Nanobody design against NapD

The target was the NapD protein from Planctomycetota: MPTSGLVITFESEISDRDELLRLLRADPMITVGVVQDNKCAIVLESDSKQQDREYWEWIRSLAGVADLQVAFIGFEEGPESEPPA

The starting binder was this nanobody (VHH), numbered sequentially along the chain, as is the target: QVQLQESGGGLVQPGGSLRLSCAASGSISSIFEVGWYRQAPGKQRELVAAIFSSGSTLYADSVKGRFTISRDNAKNTVYLQMNSLKPEDTAVYYCTAIYPREPPRYWGQGTQVTVSS

All structures and binding outcomes here are computational predictions, and none was measured.

Trial 1. Leu58Asn in CDR2 and Arg105Gln in CDR3 made a far poorer predicted binder than the starting design, which remained the template (the best design so far). The binder's Leu58 had packed against target Asp16 and Ala63, while its Arg105 had hydrogen-bonded to the backbone of target Ser61. The variant could not be placed reliably on NapD. Losing a hydrophobic contact or a positive charge could have been responsible, but the two were not tested separately.

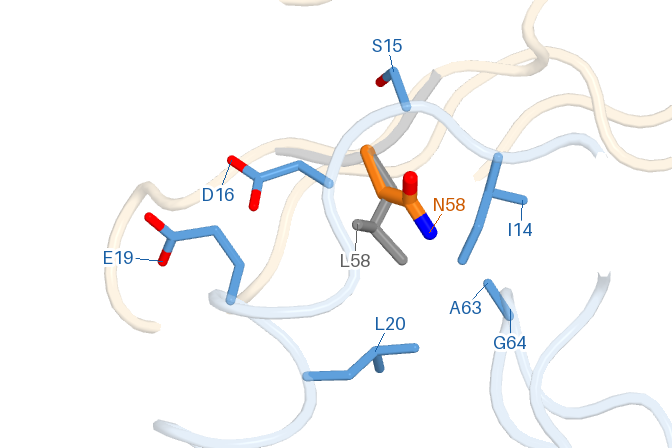
Leu58Asn, overlaid on the template's pose near target Asp16, Leu20 and Ala63, with the old side chain gray, the new one orange and target residues blue. The close-ups each come from a single predicted structure, whose polar contacts are dashed; the text follows the consensus of the predictions, so the two can differ.

Trial 2. Glu102Ile in CDR3 left the design about level with the template by the score, and was not kept. Glutamate and isoleucine alike only grazed target Trp58. A hydrophobic side chain helps mainly when it is buried, and this one probably had too little target surface within reach.

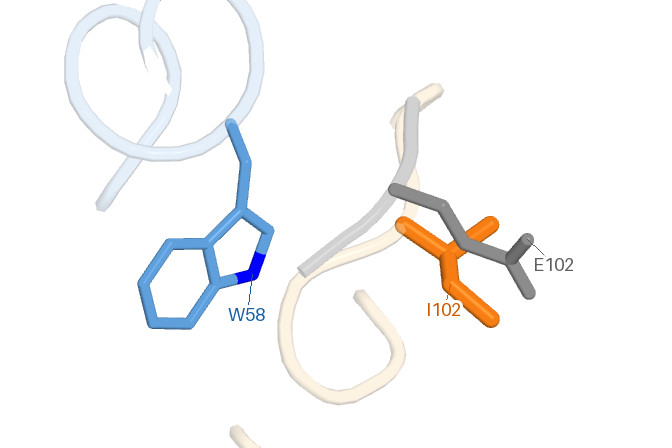
Glu102Ile beside target Trp58.

Trial 3. With Glu33Val in CDR1, the design was far inferior by the score, and the template stood. The binder's Glu33 had packed against target Ala63 and hydrogen-bonded to its backbone; with valine, no dependable binding pose emerged. Valine is shorter and has no side-chain hydrogen-bonding group, so this single mutation suggested that the glutamate anchored the nanobody to that target loop.

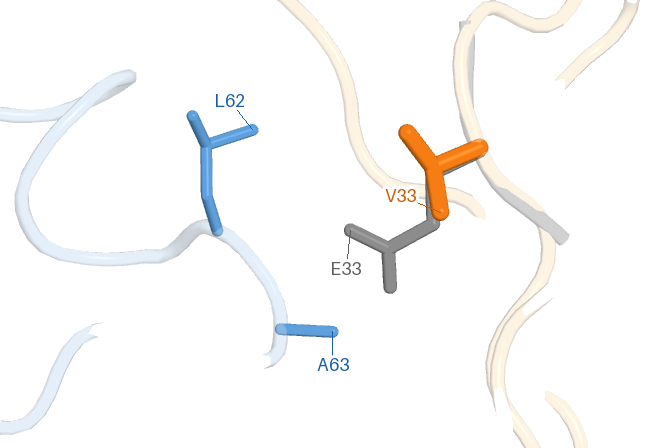
Glu33Val, overlaid on the template's pose near target Leu62 and Ala63.

Trial 4. Tyr99Gln and Arg105Lys, both in CDR3, gave a better predicted binder, which became the template. Gln99 retained the hydrogen bond to target Trp58, which used the binder's backbone and so needed no particular side chain. Lys105 preserved arginine's bond to the backbone of target Ser61 and also packed against that residue. Elsewhere, binder Ile98 gained contact with target Ser61, and binder Arg101 with target Pro28. The slimmer lysine may have let CDR3 settle closer, though neither mutation was isolated.

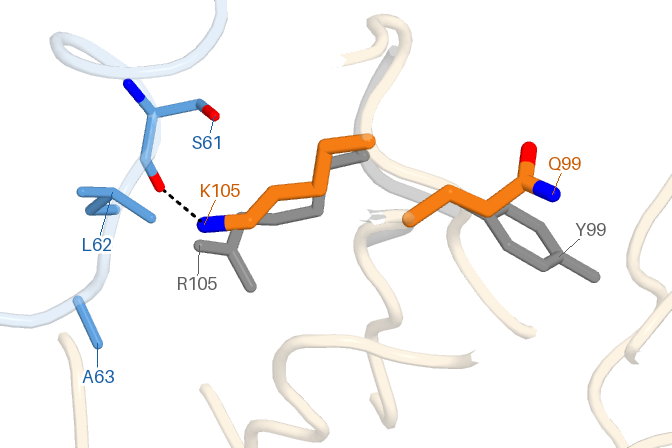
Arg105Lys and Tyr99Gln, with target Ser61, Leu62 and Ala63.

Trial 5. Phe52Tyr in CDR2 and Glu102Lys in CDR3 produced neither a better nor a poorer predicted binder, so both were dropped. The binder's Phe52 had lain against Leu20 and Leu23 on a target helix, whereas tyrosine kept only Leu23. Lys102 stayed at the fringe of target Trp58, like the glutamate, and binder Arg101 lost its contact with target Pro28. Retaining an aromatic ring against Leu23 was apparently sufficient.

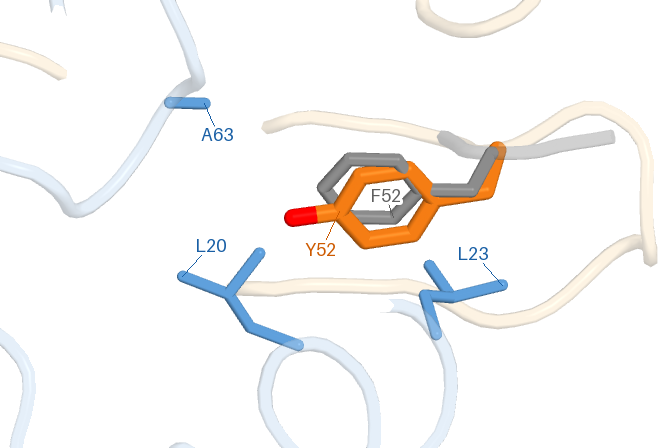
Phe52Tyr with target Leu20, Leu23 and Ala63.

Trial 6. Glu33Ser in CDR1, together with Tyr59Asn in CDR2, yielded a far poorer predicted binder and was discarded. The variant's position on NapD was uncertain. In the template, binder Tyr59 only brushed target Glu13 and Ile14, while binder Glu33 held the backbone of target Ala63. Serine can form hydrogen bonds but probably lacked the reach for this one. That reading agreed with trial 3, although a cost from Tyr59Asn could not be excluded.

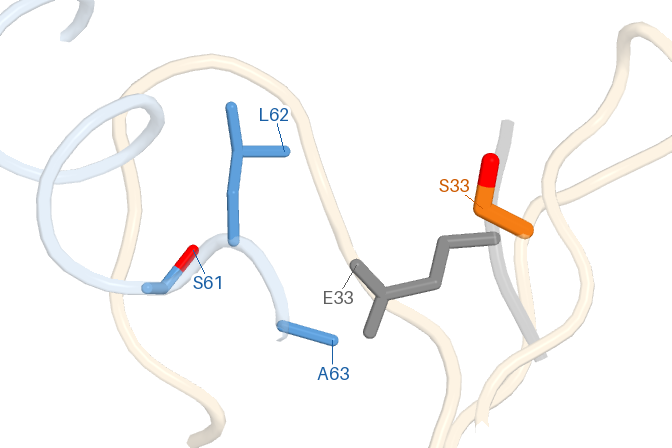
Glu33Ser, overlaid on the template's pose near target Ser61, Leu62 and Ala63.

Trial 7. The CDR3 pair Gln99Tyr and Glu102Lys was superior by the score and was carried forward, restoring the original tyrosine while retaining Lys105. The contacts did not explain the gain: binder residue 99 kept its backbone bond to target Trp58, and residue 102 still scarcely met that tryptophan. A positive charge might suit this acidic target, but Glu102Lys had brought no net gain alongside Phe52Tyr in trial 5, so the credit remained with the pair.

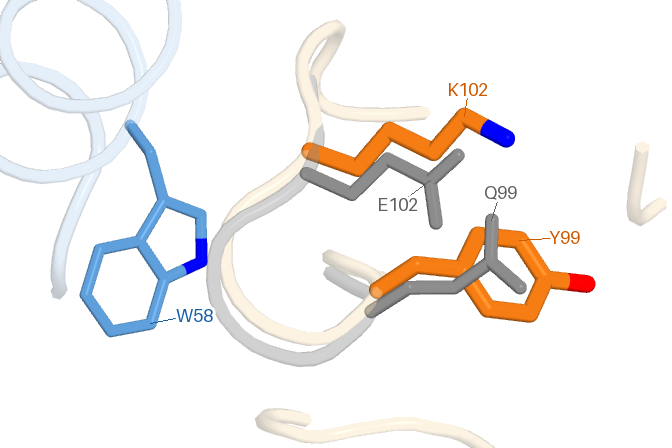
Gln99Tyr and Glu102Lys with target Trp58.

Trial 8. Combining Phe52Thr in CDR2 with Lys105Tyr in CDR3 gave a design far inferior by the score, and neither was kept. No credible pose was found. Threonine removed the binder's ring from against target Leu23, and tyrosine replaced the flexible, charged side chain that had packed on target Ser61 and bonded to its backbone. Either loss might have sufficed to unsettle the complex.

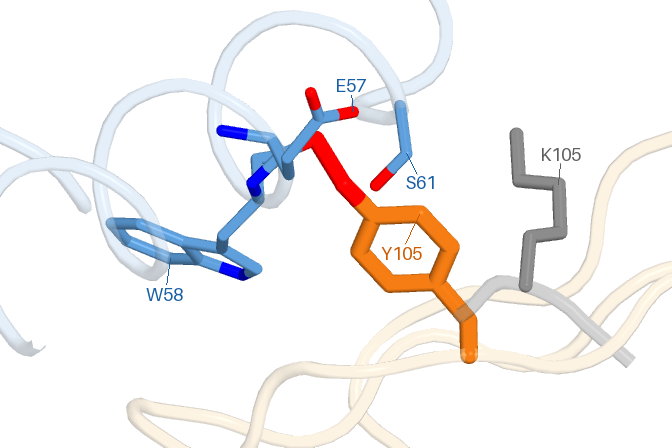
Lys105Tyr with target Glu57, Trp58 and Ser61.

Trial 9. Ile98Ser in CDR3 made little difference by the score, and the template kept isoleucine. That side chain had packed against target Trp58 and Ser61, whereas serine made only a glancing contact with Trp58. This packing therefore seemed dispensable, perhaps because binder Phe32 and Arg101 also covered the tryptophan.

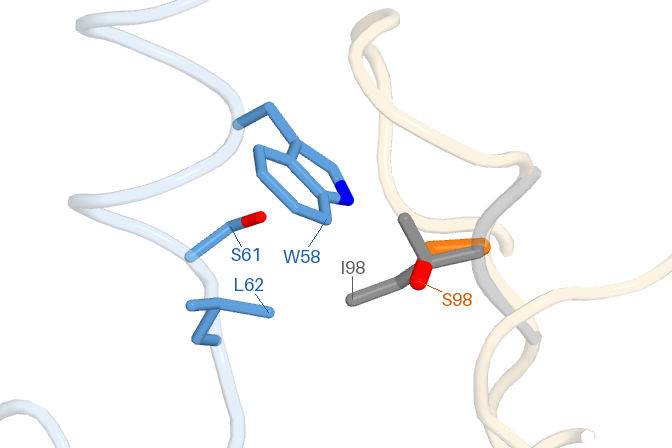
Ile98Ser with target Trp58, Ser61 and Leu62.

Trial 10. After Ser54Thr in CDR2, the design was an equivalent predicted binder, and serine was retained. Both residues lay at the edge of the interface, in marginal contact with target Leu23. Threonine kept the hydroxyl and added a methyl group that evidently found little to pack against.

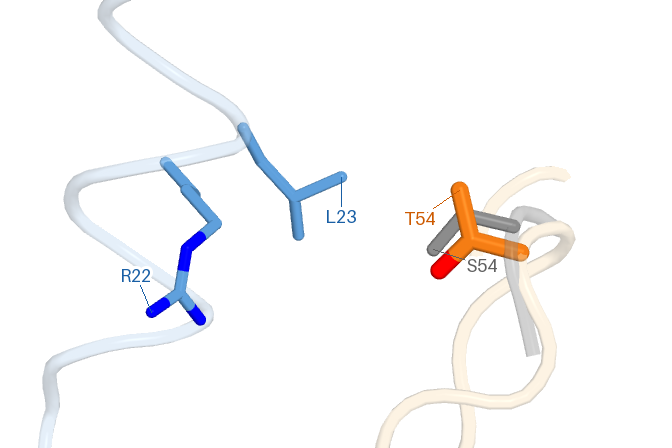
Ser54Thr near target Arg22 and Leu23.

Trial 11. Pro103Asn in CDR3 resulted in a far poorer predicted binder and was rejected. Proline had rested against Glu54 and Glu57 on a target helix. Asparagine still packed on Glu57 and formed a hydrogen bond to the backbone of Glu54, so the contacts alone hardly accounted for so large a drop. Proline restricts backbone motion, and it may have held CDR3 in a shape that fitted the helix, a role the new bond could not replace.

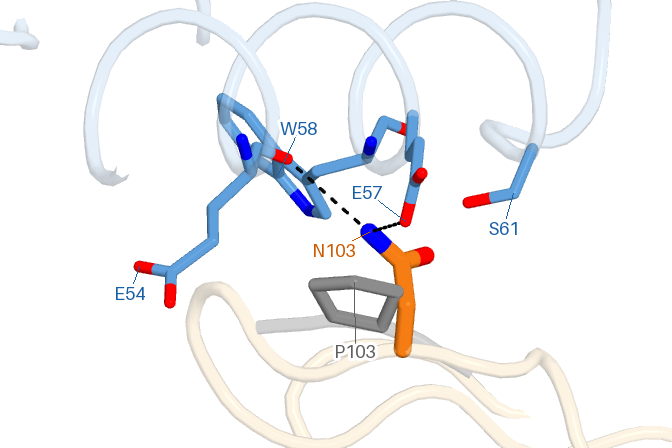
Pro103Asn with target Glu54, Glu57, Trp58 and Ser61.

Trial 12. The adjacent CDR2 mutations Leu58Pro and Tyr59Met were far inferior by the score, leaving the template unchanged. Binder Leu58 had packed against target Ile14 and Ala63, but proline only skimmed these and their neighbors. Met59, like the tyrosine, made little contact. Binder Asp61 lost two hydrogen bonds to target Ser15, binder Ser56 switched its bond from target Glu19 to Asp16, and binder Ile98 picked up target Leu62. Proline, which lacks a backbone NH, may have distorted this stretch of the nanobody, though methionine could also have contributed.

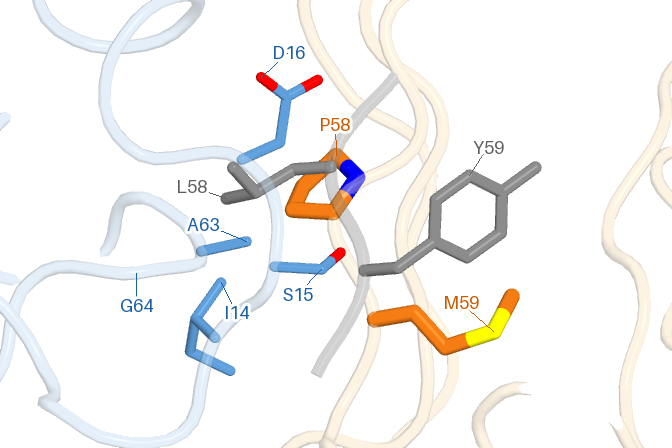
Leu58Pro and Tyr59Met with target Ile14, Ser15, Asp16 and Ala63.

Trial 13. Val34Ile in CDR1 with Phe52Tyr in CDR2 matched the template by the score, and was not adopted. Neither valine nor isoleucine at binder position 34 contacted NapD consistently. Tyr52 kept the ring's contact with target Leu23 and added Glu19, while binder Ile98 reached target Leu62. As in trial 5, tyrosine appeared to be tolerated without offering an advantage.

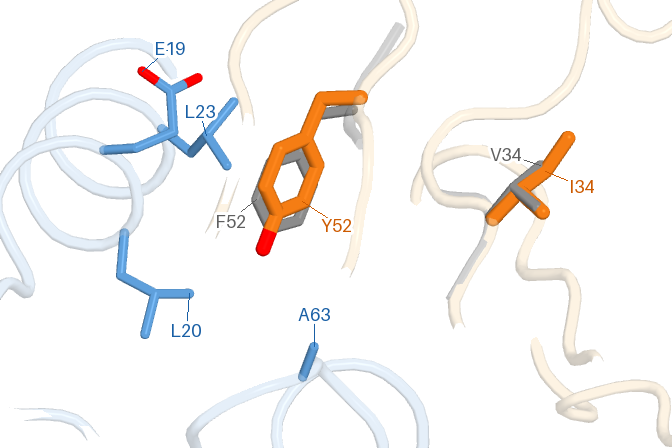
Phe52Tyr and Val34Ile, with target Glu19, Leu20, Leu23 and Ala63.

Trial 14. Ser56Gly in CDR2 made a better predicted binder and entered the template. Serine had packed against target Glu19 and hydrogen-bonded to it, whereas glycine hardly reached it. Other binder residues took over: Ser54 formed a hydrogen bond to Glu19 and Phe52 packed against it, while Ile98 gained contact with target Leu62. Glycine's small size and backbone freedom probably allowed the CDR2 turn to sit more favorably against the helix.

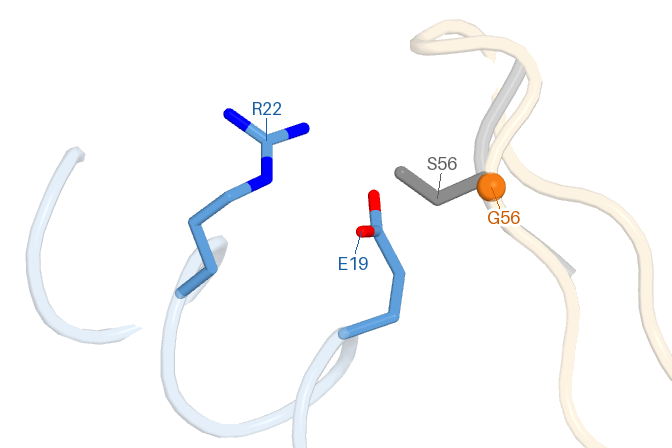
Ser56Gly near target Glu19 and Arg22.

Trial 15. Thr57Ala in CDR2 and Arg101Lys in CDR3 had no clear effect by the score, and both were set aside. Binder residue 57 remained peripheral to target Glu19. Lys101 preserved arginine's salt bridge to target Asp27 and its packing on target Tyr55, but lost the contact with target Trp58. This suggested that a long, positively charged side chain mattered more here than arginine's flat guanidinium group.

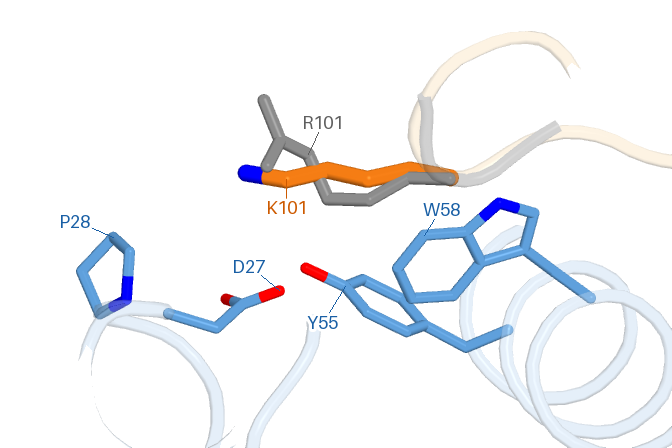
Arg101Lys with target Asp27, Pro28, Tyr55 and Trp58.

Trial 16. Leu58Ile in CDR2 and Pro100Asp in CDR3 were together superior by the score, and both were kept. Leucine had packed against target Ile14, Arg17 and Ala63; isoleucine retained Ala63 and exchanged the other two for Leu20. Asp100, like proline, only grazed target Trp58. Binder Phe52 also gained target Leu20, and binder Lys102 reached target Glu54. Meanwhile, binder Phe32 and Ile98 lost contact with target Leu62, and binder Tyr99 lost its backbone bond to Trp58. Closer hydrophobic packing around Leu20 may have outweighed these losses, but the mutations were not separated.

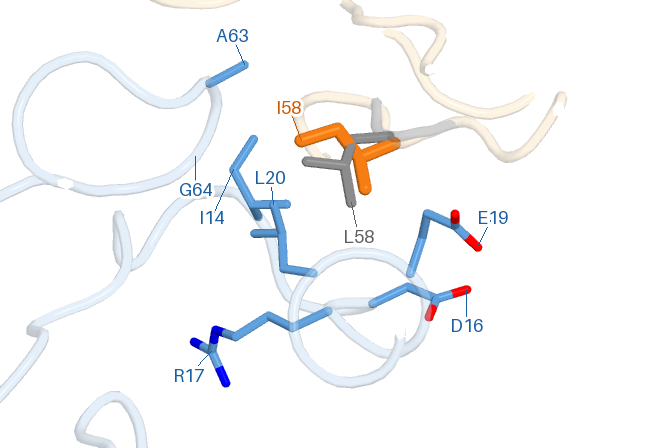
Leu58Ile with target Ile14, Arg17, Leu20 and Ala63.

The design from trial 16 was the best overall, a far better predicted binder than the start, with a confidently modelled interface. It carried Ser56Gly, Leu58Ile, Pro100Asp, Glu102Lys and Arg105Lys: QVQLQESGGGLVQPGGSLRLSCAASGSISSIFEVGWYRQAPGKQRELVAAIFSSGGTIYADSVKGRFTISRDNAKNTVYLQMNSLKPEDTAVYYCTAIYDRKPPKYWGQGTQVTVSS

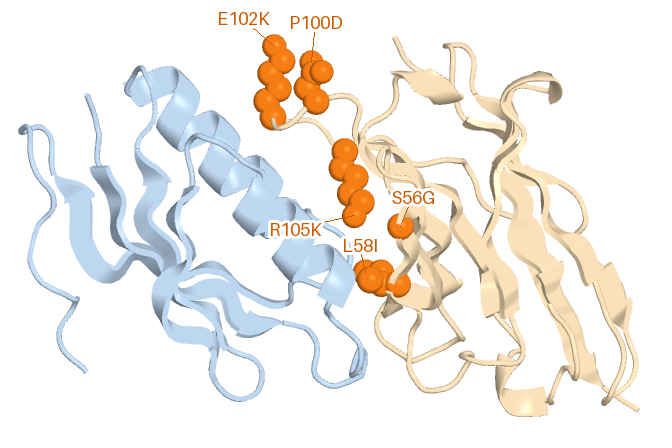
The final complex, with NapD pale blue, the nanobody pale orange and side chains differing from the start as orange spheres.

For NapD, the predictions favored hydrophobic cover over target Leu20, Leu23 and Ala63, supplied by an aromatic ring at binder position 52 and isoleucine at 58. Glycine at binder position 56 was preferred, with Ser54 bonding to target Glu19. Single mutations gave the clearest case for keeping binder Glu33 at the backbone of target Ala63, and binder Pro103 against target Glu54 and Glu57.

The better designs also had positive side chains at binder position 101 for target Asp27, at 102 near target Glu54, and at 105 for the backbone of target Ser61. Binder Phe32 covered target Leu23 and Trp58, while framework Leu47, Asp61 and Lys64 held the target loop from Glu13 to Asp16, although these four were never mutated. Binder positions 34, 57 and 98 tolerated the changes tried.

The predictions argued against shortening binder Glu33 or replacing Pro103 with asparagine. Less certainly, because these came in pairs, they disfavored removing the ring at 52, placing asparagine or proline at 58, replacing Tyr59, and losing the charge at 105.